# Reading a nanobody interface against a DUF192 protein

Target, a DUF192 domain-containing protein from the Terrabacteria group: MKATNFTRKTVLAQQVRTAFSFAERLVGLICTADFRTGMGLLLVPCSSIHTWFMRYPIDVIFLDRDDRVLKVAHSVPPFRLGPVVRGATKALELPAGVCRATGTEIDDVIEFTFEE

Starting nanobody: QVQLVESGGGSVQPGESLRLSCQASGRDFDKYTMAWYRQAPGKQRELVARIATSGRAVYGDSAWGRFTISRDNTRNTVYLQMTSLNVEDTAVYYCNGKRWDISSPNPLLDYWGRGTQVTVSS

Backbone model:
């Protein structure tokens, strides 16, 4: 699954994995030693994140049910517990620096597409 | 399962208007984000307009100021009113419906119509 910032006409990730179960959301990136540009993890449902047991910082985009950006958290370090983001139904986790490089801001619209 | 059927395509002259319609079958139309995409010959498919479940609309650069997307949840229909058409608007226009359903093995439900041809020529 590919994620693009439709508003900015930029690519956020070419390969987005989805995590739905509590176990998948909890594990998330913990077992992922190499989280590189082009990768992403989408947590569904999600209104808050944590980075406990993480080995590296990440960027986080909180989305409403219509995939509009509610909050951008840049370079969230390991061992943090984020607040509940009002209205968020999903969180997109990206390598640190991706949101700055793509100019992603609040109210941007994210598009998710399947590759051919 | 959702089926999407487009209508209202045809041939027009530059400066004229068309209204495209997309009829959705199935339940929970009000839970879908609806969109119009288009694909011109030799080009990649592009998002023209998107209407959220709330009714909030977002437009691509090619459509901004000329096209209006709307929806009627009581008739399970989404519309694209196109005005000031030009030759560059010639394409197949596709209706799309998306929904996040966390109870599904594939959480992004993504439905497409077969498309309707719009041709703008002098």
């Amino acid at each position: 699954m590919k994620a693009t910032n439709f508003t900015r006409k930029t690519v956020l990730a070419q390969q987005v994995r989805t995590a739905f179960s509590f176990a998948e959301r909890l594990v998330g990136l913990i077992c992922t030693a190499d989280f590189r540009t082009g990768m992403g993890l989408l947590l569904v449902p999600c209104s808050s994140i944590h980075t406990w047991f993480m080995r590296y910082p990440i960027d986080v985009i909180f989305l409403d049910r219509d995939d509009r950006v509610l909050k951008v958290a840049h370079s969230v370090p390991p061992f943090r517990l984020g607040p509940v983001v009002r209205g968020a139904t999903k969180a997109l986790e990206l390598p640190a620096g991706v949101c700055r490089a793509t100019g992603t801001e609040i109210d941007d619209v994210i598009e998710f597409t399947f590759e051919e | 399962q959702v089926q999407l059927v487009e209508s209202g395509g045809g041939s027009v002259q530059p400066g004229e208007s068309l209204r495209l319609s997309c009829q959705a079958s199935g339940r929970d139309f009000d839970k879908y984000t609806m969109a119009w995409y288009r694909q011109a010959p030799g080009k990649q498919r592009e998002l023209v307009a998107r209407i959220a479940t709330s009714g909030r609309a977002v437009y691509g650069d090619s459509a901004w100021g000329r096209f209006t997307i709307s929806r009627d949840n009581t008739r399970n229909t989404v519309y694209l009113q196109m005005t000031s058409l030009n030759v560059e608007d010639t394409a197949v226009y596709y209706c799309n419906g998306k929904r996040w359903d966390i109870s599904s093995p594939n959480p992004l439900l993504d439905y497409w119509g077969r498309g309707t041809q719009v041709t703008v020529s002098s």

The site spans target strands and loops. The nanobody's CDR2 meets target R65, D66 and V109, its CDR3 lies across a largely hydrophobic surface including target F20, L42, V44, F112 and F114, and its framework reaches target F6, K9 and E111. Numbering is sequential along each chain, without an antibody scheme.

All structures and binding effects here are computed predictions, not laboratory measurements. Each round mutates the current lead, initially the starting nanobody, and is compared with it.

## CDR1 and the span of CDR3

Round 1. Binder K31 has no stable target contact, while I102 rests against target V44 and P45. Do K31E and I102P together help or hurt?

Result: They help predicted binding, and this becomes the current lead. E31 grazes target R65, and P102 keeps the contact with target P45. A more favorable charge or a stiffer loop could be responsible, but neither mutation is tested alone.

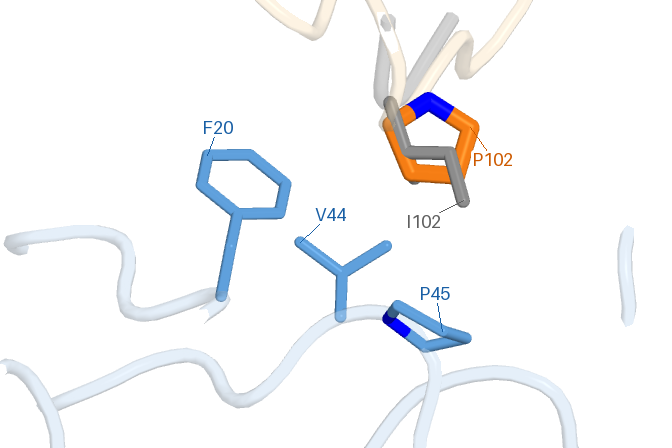
I102P near target F20, V44 and P45, with the old side chain gray, the new one orange and target residues blue. Dashes in these pictures mark polar contacts in a single prediction; some don't hold up in repeat predictions, and the text doesn't count them.

Round 2. Binder L108 leans on target F114. Does L108Y make this a better binder?

Result: No, it is predicted to be a far worse one, and is dropped. The variant cannot be placed reliably, so its contacts are unknown. Tyrosine may be too large or polar for a spot that suits leucine.

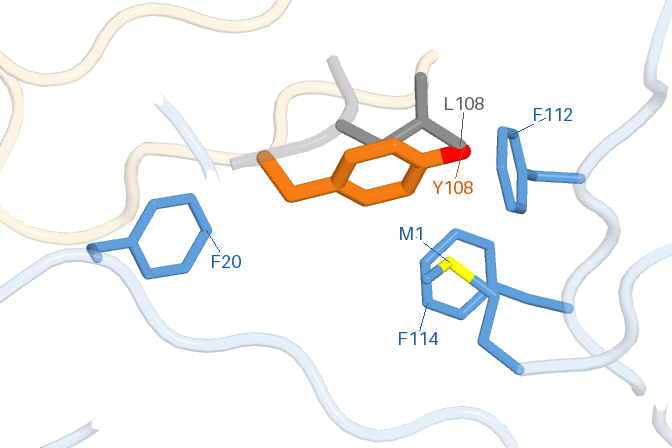
L108Y among target M1, F20, F112 and F114.

Round 3. Binder K98 only brushes target F112. Which better describes the K98V variant: a stronger binder than the current lead, or a weaker one?

Result: A much weaker one in the prediction, with no dependable binding geometry. K98 stays. Its faint contact does not explain the loss; perhaps it supports the shape of CDR3.

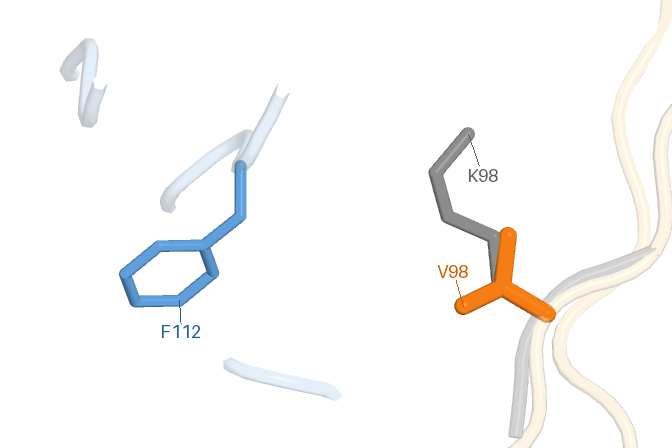
K98V near target F112, with the variant overlaid on the earlier design's pose.

## CDR2 and the surface around target V109

Round 4. Binder R50 hydrogen-bonds to the backbone of target D66 and lies against target V109. Would R50S be a step backward?

Result: Yes, predicted binding worsens sharply and the pose becomes uncertain, so R50 is kept. Serine is probably too short to replace either arginine's polar tip or the stalk that supplies nonpolar contact.

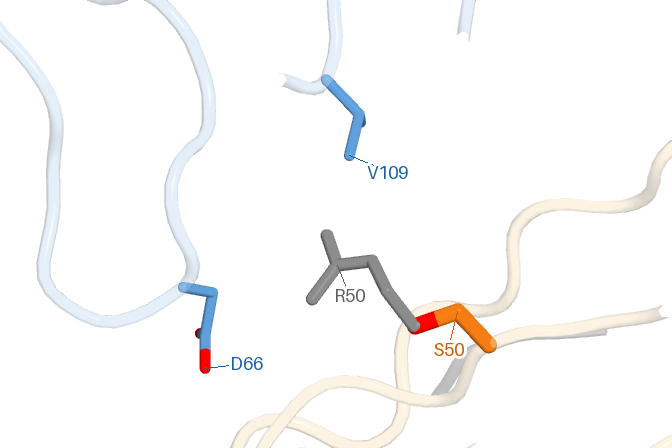
R50S beside target D66 and V109.

Round 5. Binder V58 touches target F6 and V109, and P102 touches target P45. Is it correct to say that V58W with P102L outperforms the current lead?

Result: Incorrect; the pair is predicted to underperform and is discarded. No trustworthy pose emerges. Tryptophan might crowd valine's space, or leucine might loosen CDR3, but the effects cannot be separated.

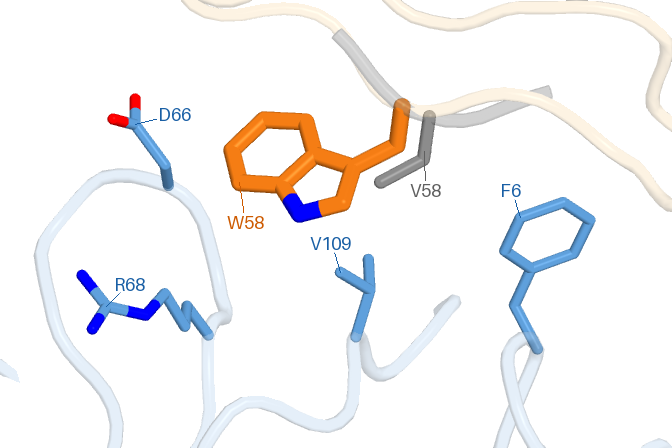
V58W among target F6, D66, R68 and V109.

## CDR3 near target F20 and P45

Round 6. Binder S104 makes no lasting contact with the target. Does S104T help or hurt?

Result: It helps in the model and joins the current lead. T104 only skims target F20, too little to explain the gain. A side chain larger than serine may subtly favor the loop's bound shape.

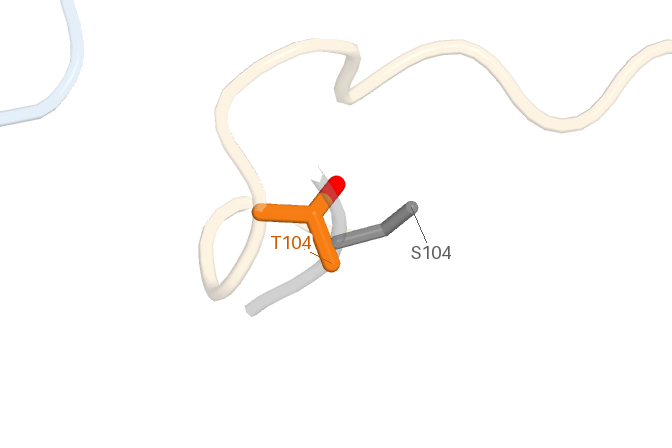
S104T, with no target residue close enough to be drawn.

Round 7. Binder P105 sits against target F20. Does P105N improve binding?

Result: No, predicted binding is worse, so proline remains. N105 hardly reaches target F20, although binder P107 now meets that ring. Proline's rigid, nonpolar ring probably suits an aromatic neighbor better than a polar amide does.

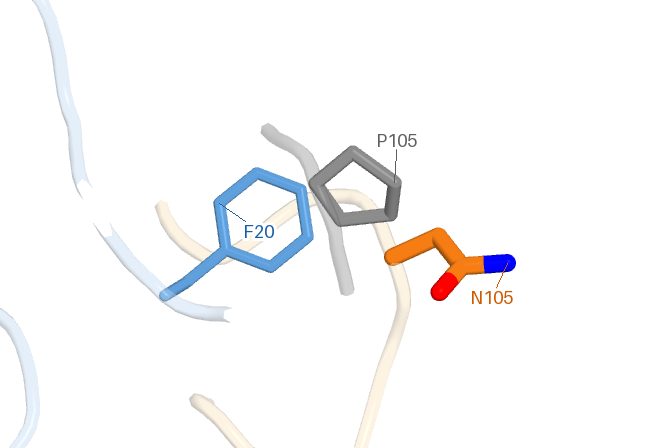
P105N beside target F20.

Round 8. In the current lead, binder P102 contacts target V44 and P45. Is the P102Y variant a stronger binder or a weaker one?

Result: Neither; it is predicted to bind about equally, and P102 stays. Tyrosine keeps both contacts and hydrogen-bonds to target T89. Binder D61 and P107 gain contact with target K9 and V44 respectively, but binder W100 loses target M1 and V44. The gains and losses may cancel.

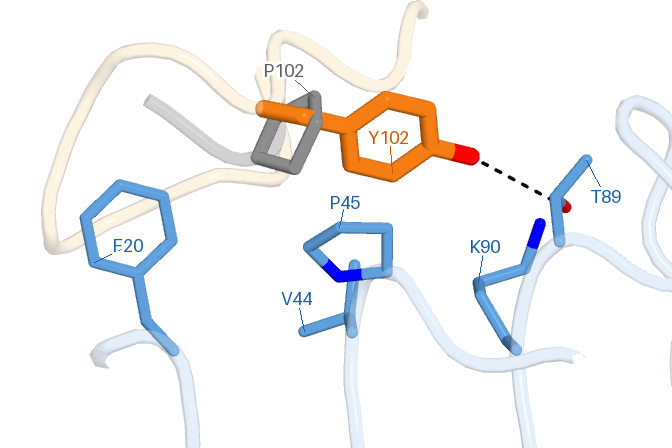
P102Y among target F20, V44, P45, T89 and K90.

## From target D66 across to F20

Round 9. Binder T53 nestles against target D66, hydrogen-bonding to it through both backbone and side chain. Would T53G be a step backward?

Result: Yes, a large one in predicted binding, and it is rejected. The model settles on no convincing arrangement. Glycine removes the hydroxyl and frees the backbone, which could undo both kinds of hydrogen bond.

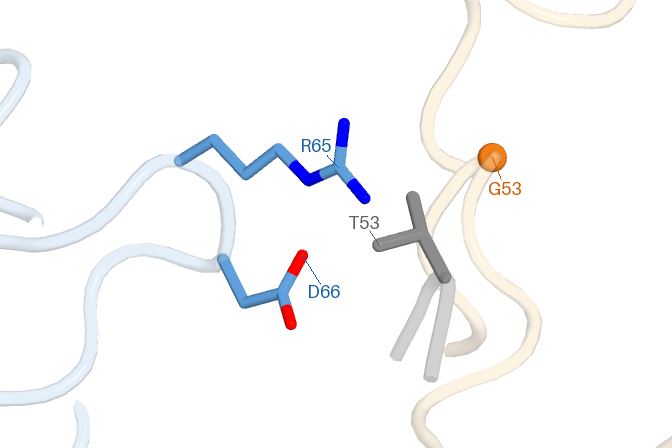
T53G beside target R65 and D66.

Round 10. Binder W100 touches target M1, L42, V44, D67, K90 and F112, and hydrogen-bonds to target D67. Does W100R outperform the current lead?

Result: No, it is expected to underperform badly, and its placement is doubtful. W100 is retained. Arginine could pair with an aspartate, but probably cannot replace a broad ring in this largely hydrophobic pocket.

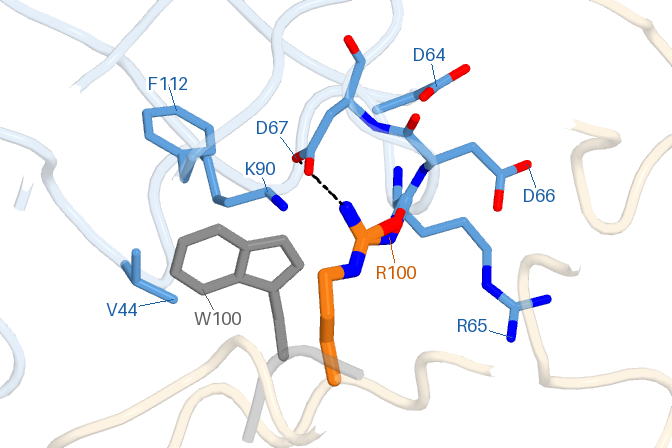
W100R among target V44, D64, R65, D66, D67, K90 and F112.

Round 11. Binder T104 makes glancing contact with target F20. Does T104K help or hurt?

Result: Neither, by prediction, so threonine stays. K104 touches target F20 just as lightly, while binder D61 gains contact with target K9. The position seems exposed enough to tolerate a charge.

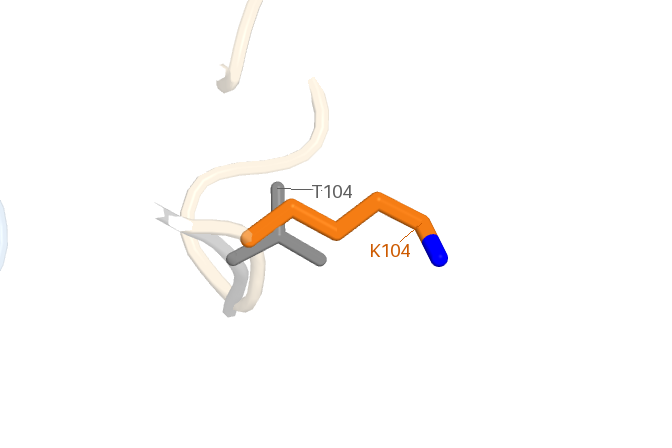
T104K, with no target residue near enough to be shown.

## Around target R65 to R68, and the CDR3 edge

Round 12. Binder T33 hydrogen-bonds to target D66. Does T33I make this a better binder?

Result: Yes, a far better one in the prediction, and it becomes the current lead. I33 presses against target D66 without the hydrogen bond. Binder P107 gains target V44, while binder W100 and P102 lose it and W100 also loses target M1. These shifts do not clearly explain the gain, but a snug nonpolar fit may be worth more than a bond that water can also supply.

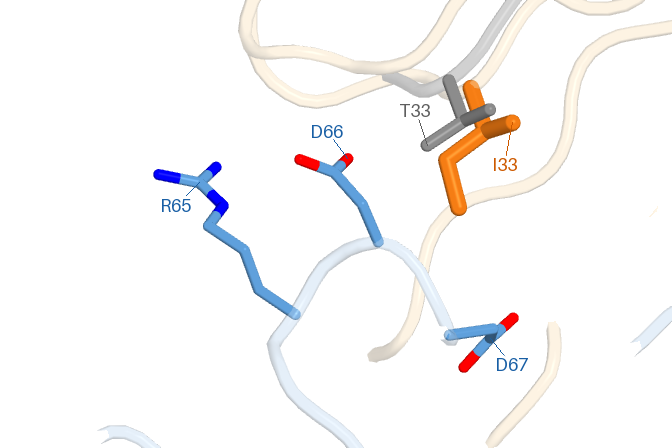
T33I beside target R65, D66 and D67.

Round 13. Binder I33 rests on target D66, which binder S54 just grazes. Do I33N and S54K together give a stronger binder or a weaker one?

Result: A weaker one, as modelled, and neither is kept. N33 still meets target D66, but K54 finds no consistent partner. Binder W100 regains target V44, while binder T53 loses its backbone hydrogen bond and close fit to target D66. That disturbance may explain the decline, and either mutation could cause it.

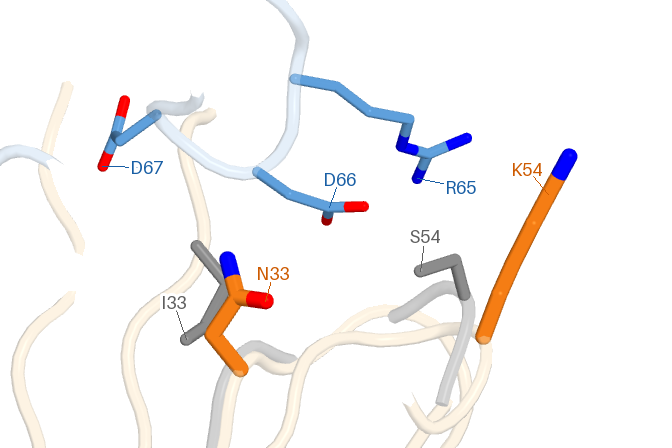
I33N and S54K near target R65, D66 and D67.

Round 14. Binder R56 lies against the like-charged target R68 and hydrogen-bonds to the backbone of target D107. Would R56G be a step backward?

Result: No, predicted binding more or less stands still, and R56 remains. G56 has no persistent target contact, and binder V58 loses target V109. Relief from charge repulsion may offset the lost contacts.

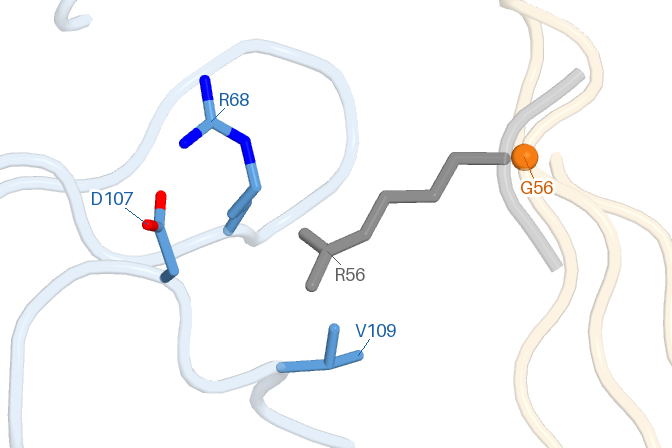
R56G near target R68, D107 and V109.

Round 15. Binder I33 sits against target D66. Is it correct to say that I33F outperforms the current lead?

Result: Incorrect; it is predicted to fall far short, so I33 stays. F33 touches target R65 and D66, binder S54 hydrogen-bonds to target D66, and binder W100 regains target M1. However, binder R50 loses target V109, and binder T53 loses its backbone bond and close fit to target D66. The bulky ring probably pushes CDR2 out of position.

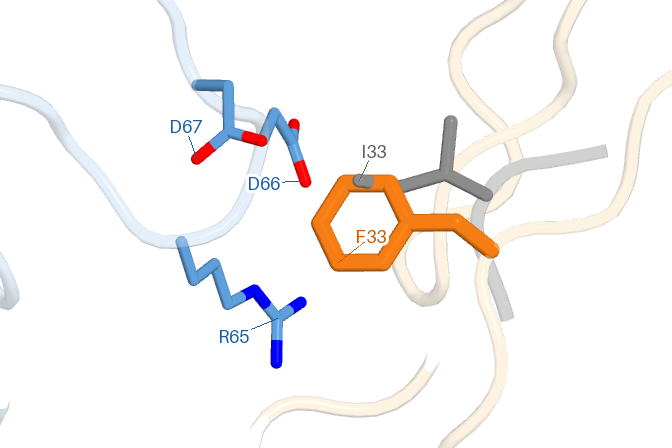
I33F beside target R65, D66 and D67.

Round 16. Binder T104 lightly touches target F20. Does T104L help or hurt?

Result: Neither; predicted binding is about level, and T104 is kept. Leucine also only skims target F20. Since threonine, lysine and leucine fare alike, polarity seems to matter little here.

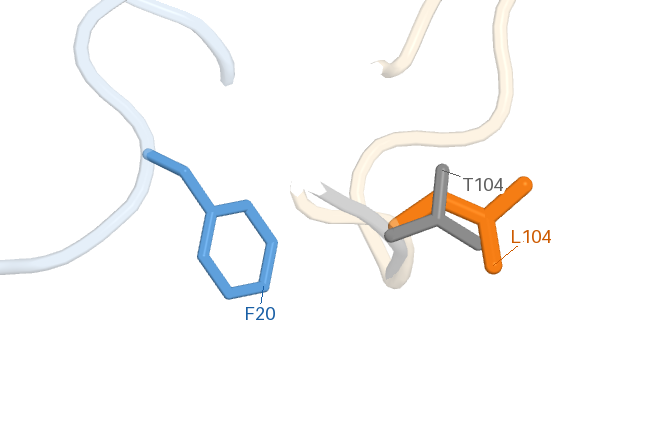
T104L near target F20.

## The whole interface

The best design comes from round 12 and carries K31E, T33I, I102P and S104T. Its interface is modelled with confidence, and it is predicted to bind far better than the starting nanobody.

Final sequence: QVQLVESGGGSVQPGESLRLSCQASGRDFDEYIMAWYRQAPGKQRELVARIATSGRAVYGDSAWGRFTISRDNTRNTVYLQMTSLNVEDTAVYYCNGKRWDPSTPNPLLDYWGRGTQVTVSS

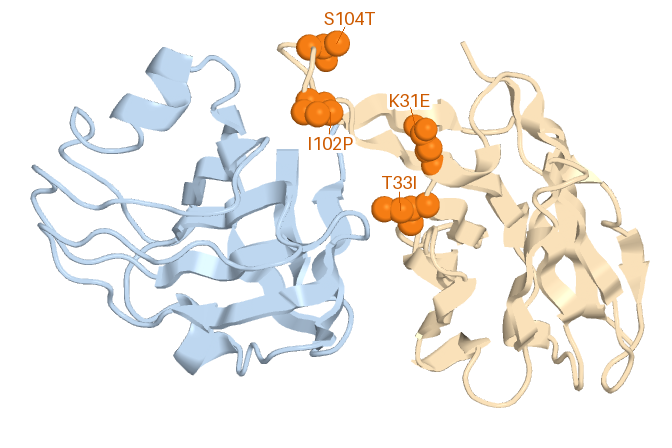
The final complex, with the target pale blue, the binder pale orange and side chains that differ from the start as orange spheres.

Around target D66, the predictions favor a close fit: branched, nonpolar isoleucine at binder position 33, long arginine at 50 reaching the target backbone, and hydrogen-bonding threonine at 53. On the hydrophobic surface, they favor tryptophan at binder 100, proline at 105 against target F20, and leucine at 108 against target F114. Lysine at binder 98 appears important despite little contact.

There is more freedom at the binder's edges: position 102 accepts proline or tyrosine, 104 accepts threonine, lysine or leucine, and 56 accepts arginine or glycine. Framework Y37 and L47 contact the target but remain untested.

The predictions argue against large aromatic rings at binder 33 or 108, shortening the side chains at 50, 53 or 98, and replacing the rings at 100 or 105 with charged or polar groups. Above all, they favor keeping CDR2 seated on target D66 and W100 in its pocket.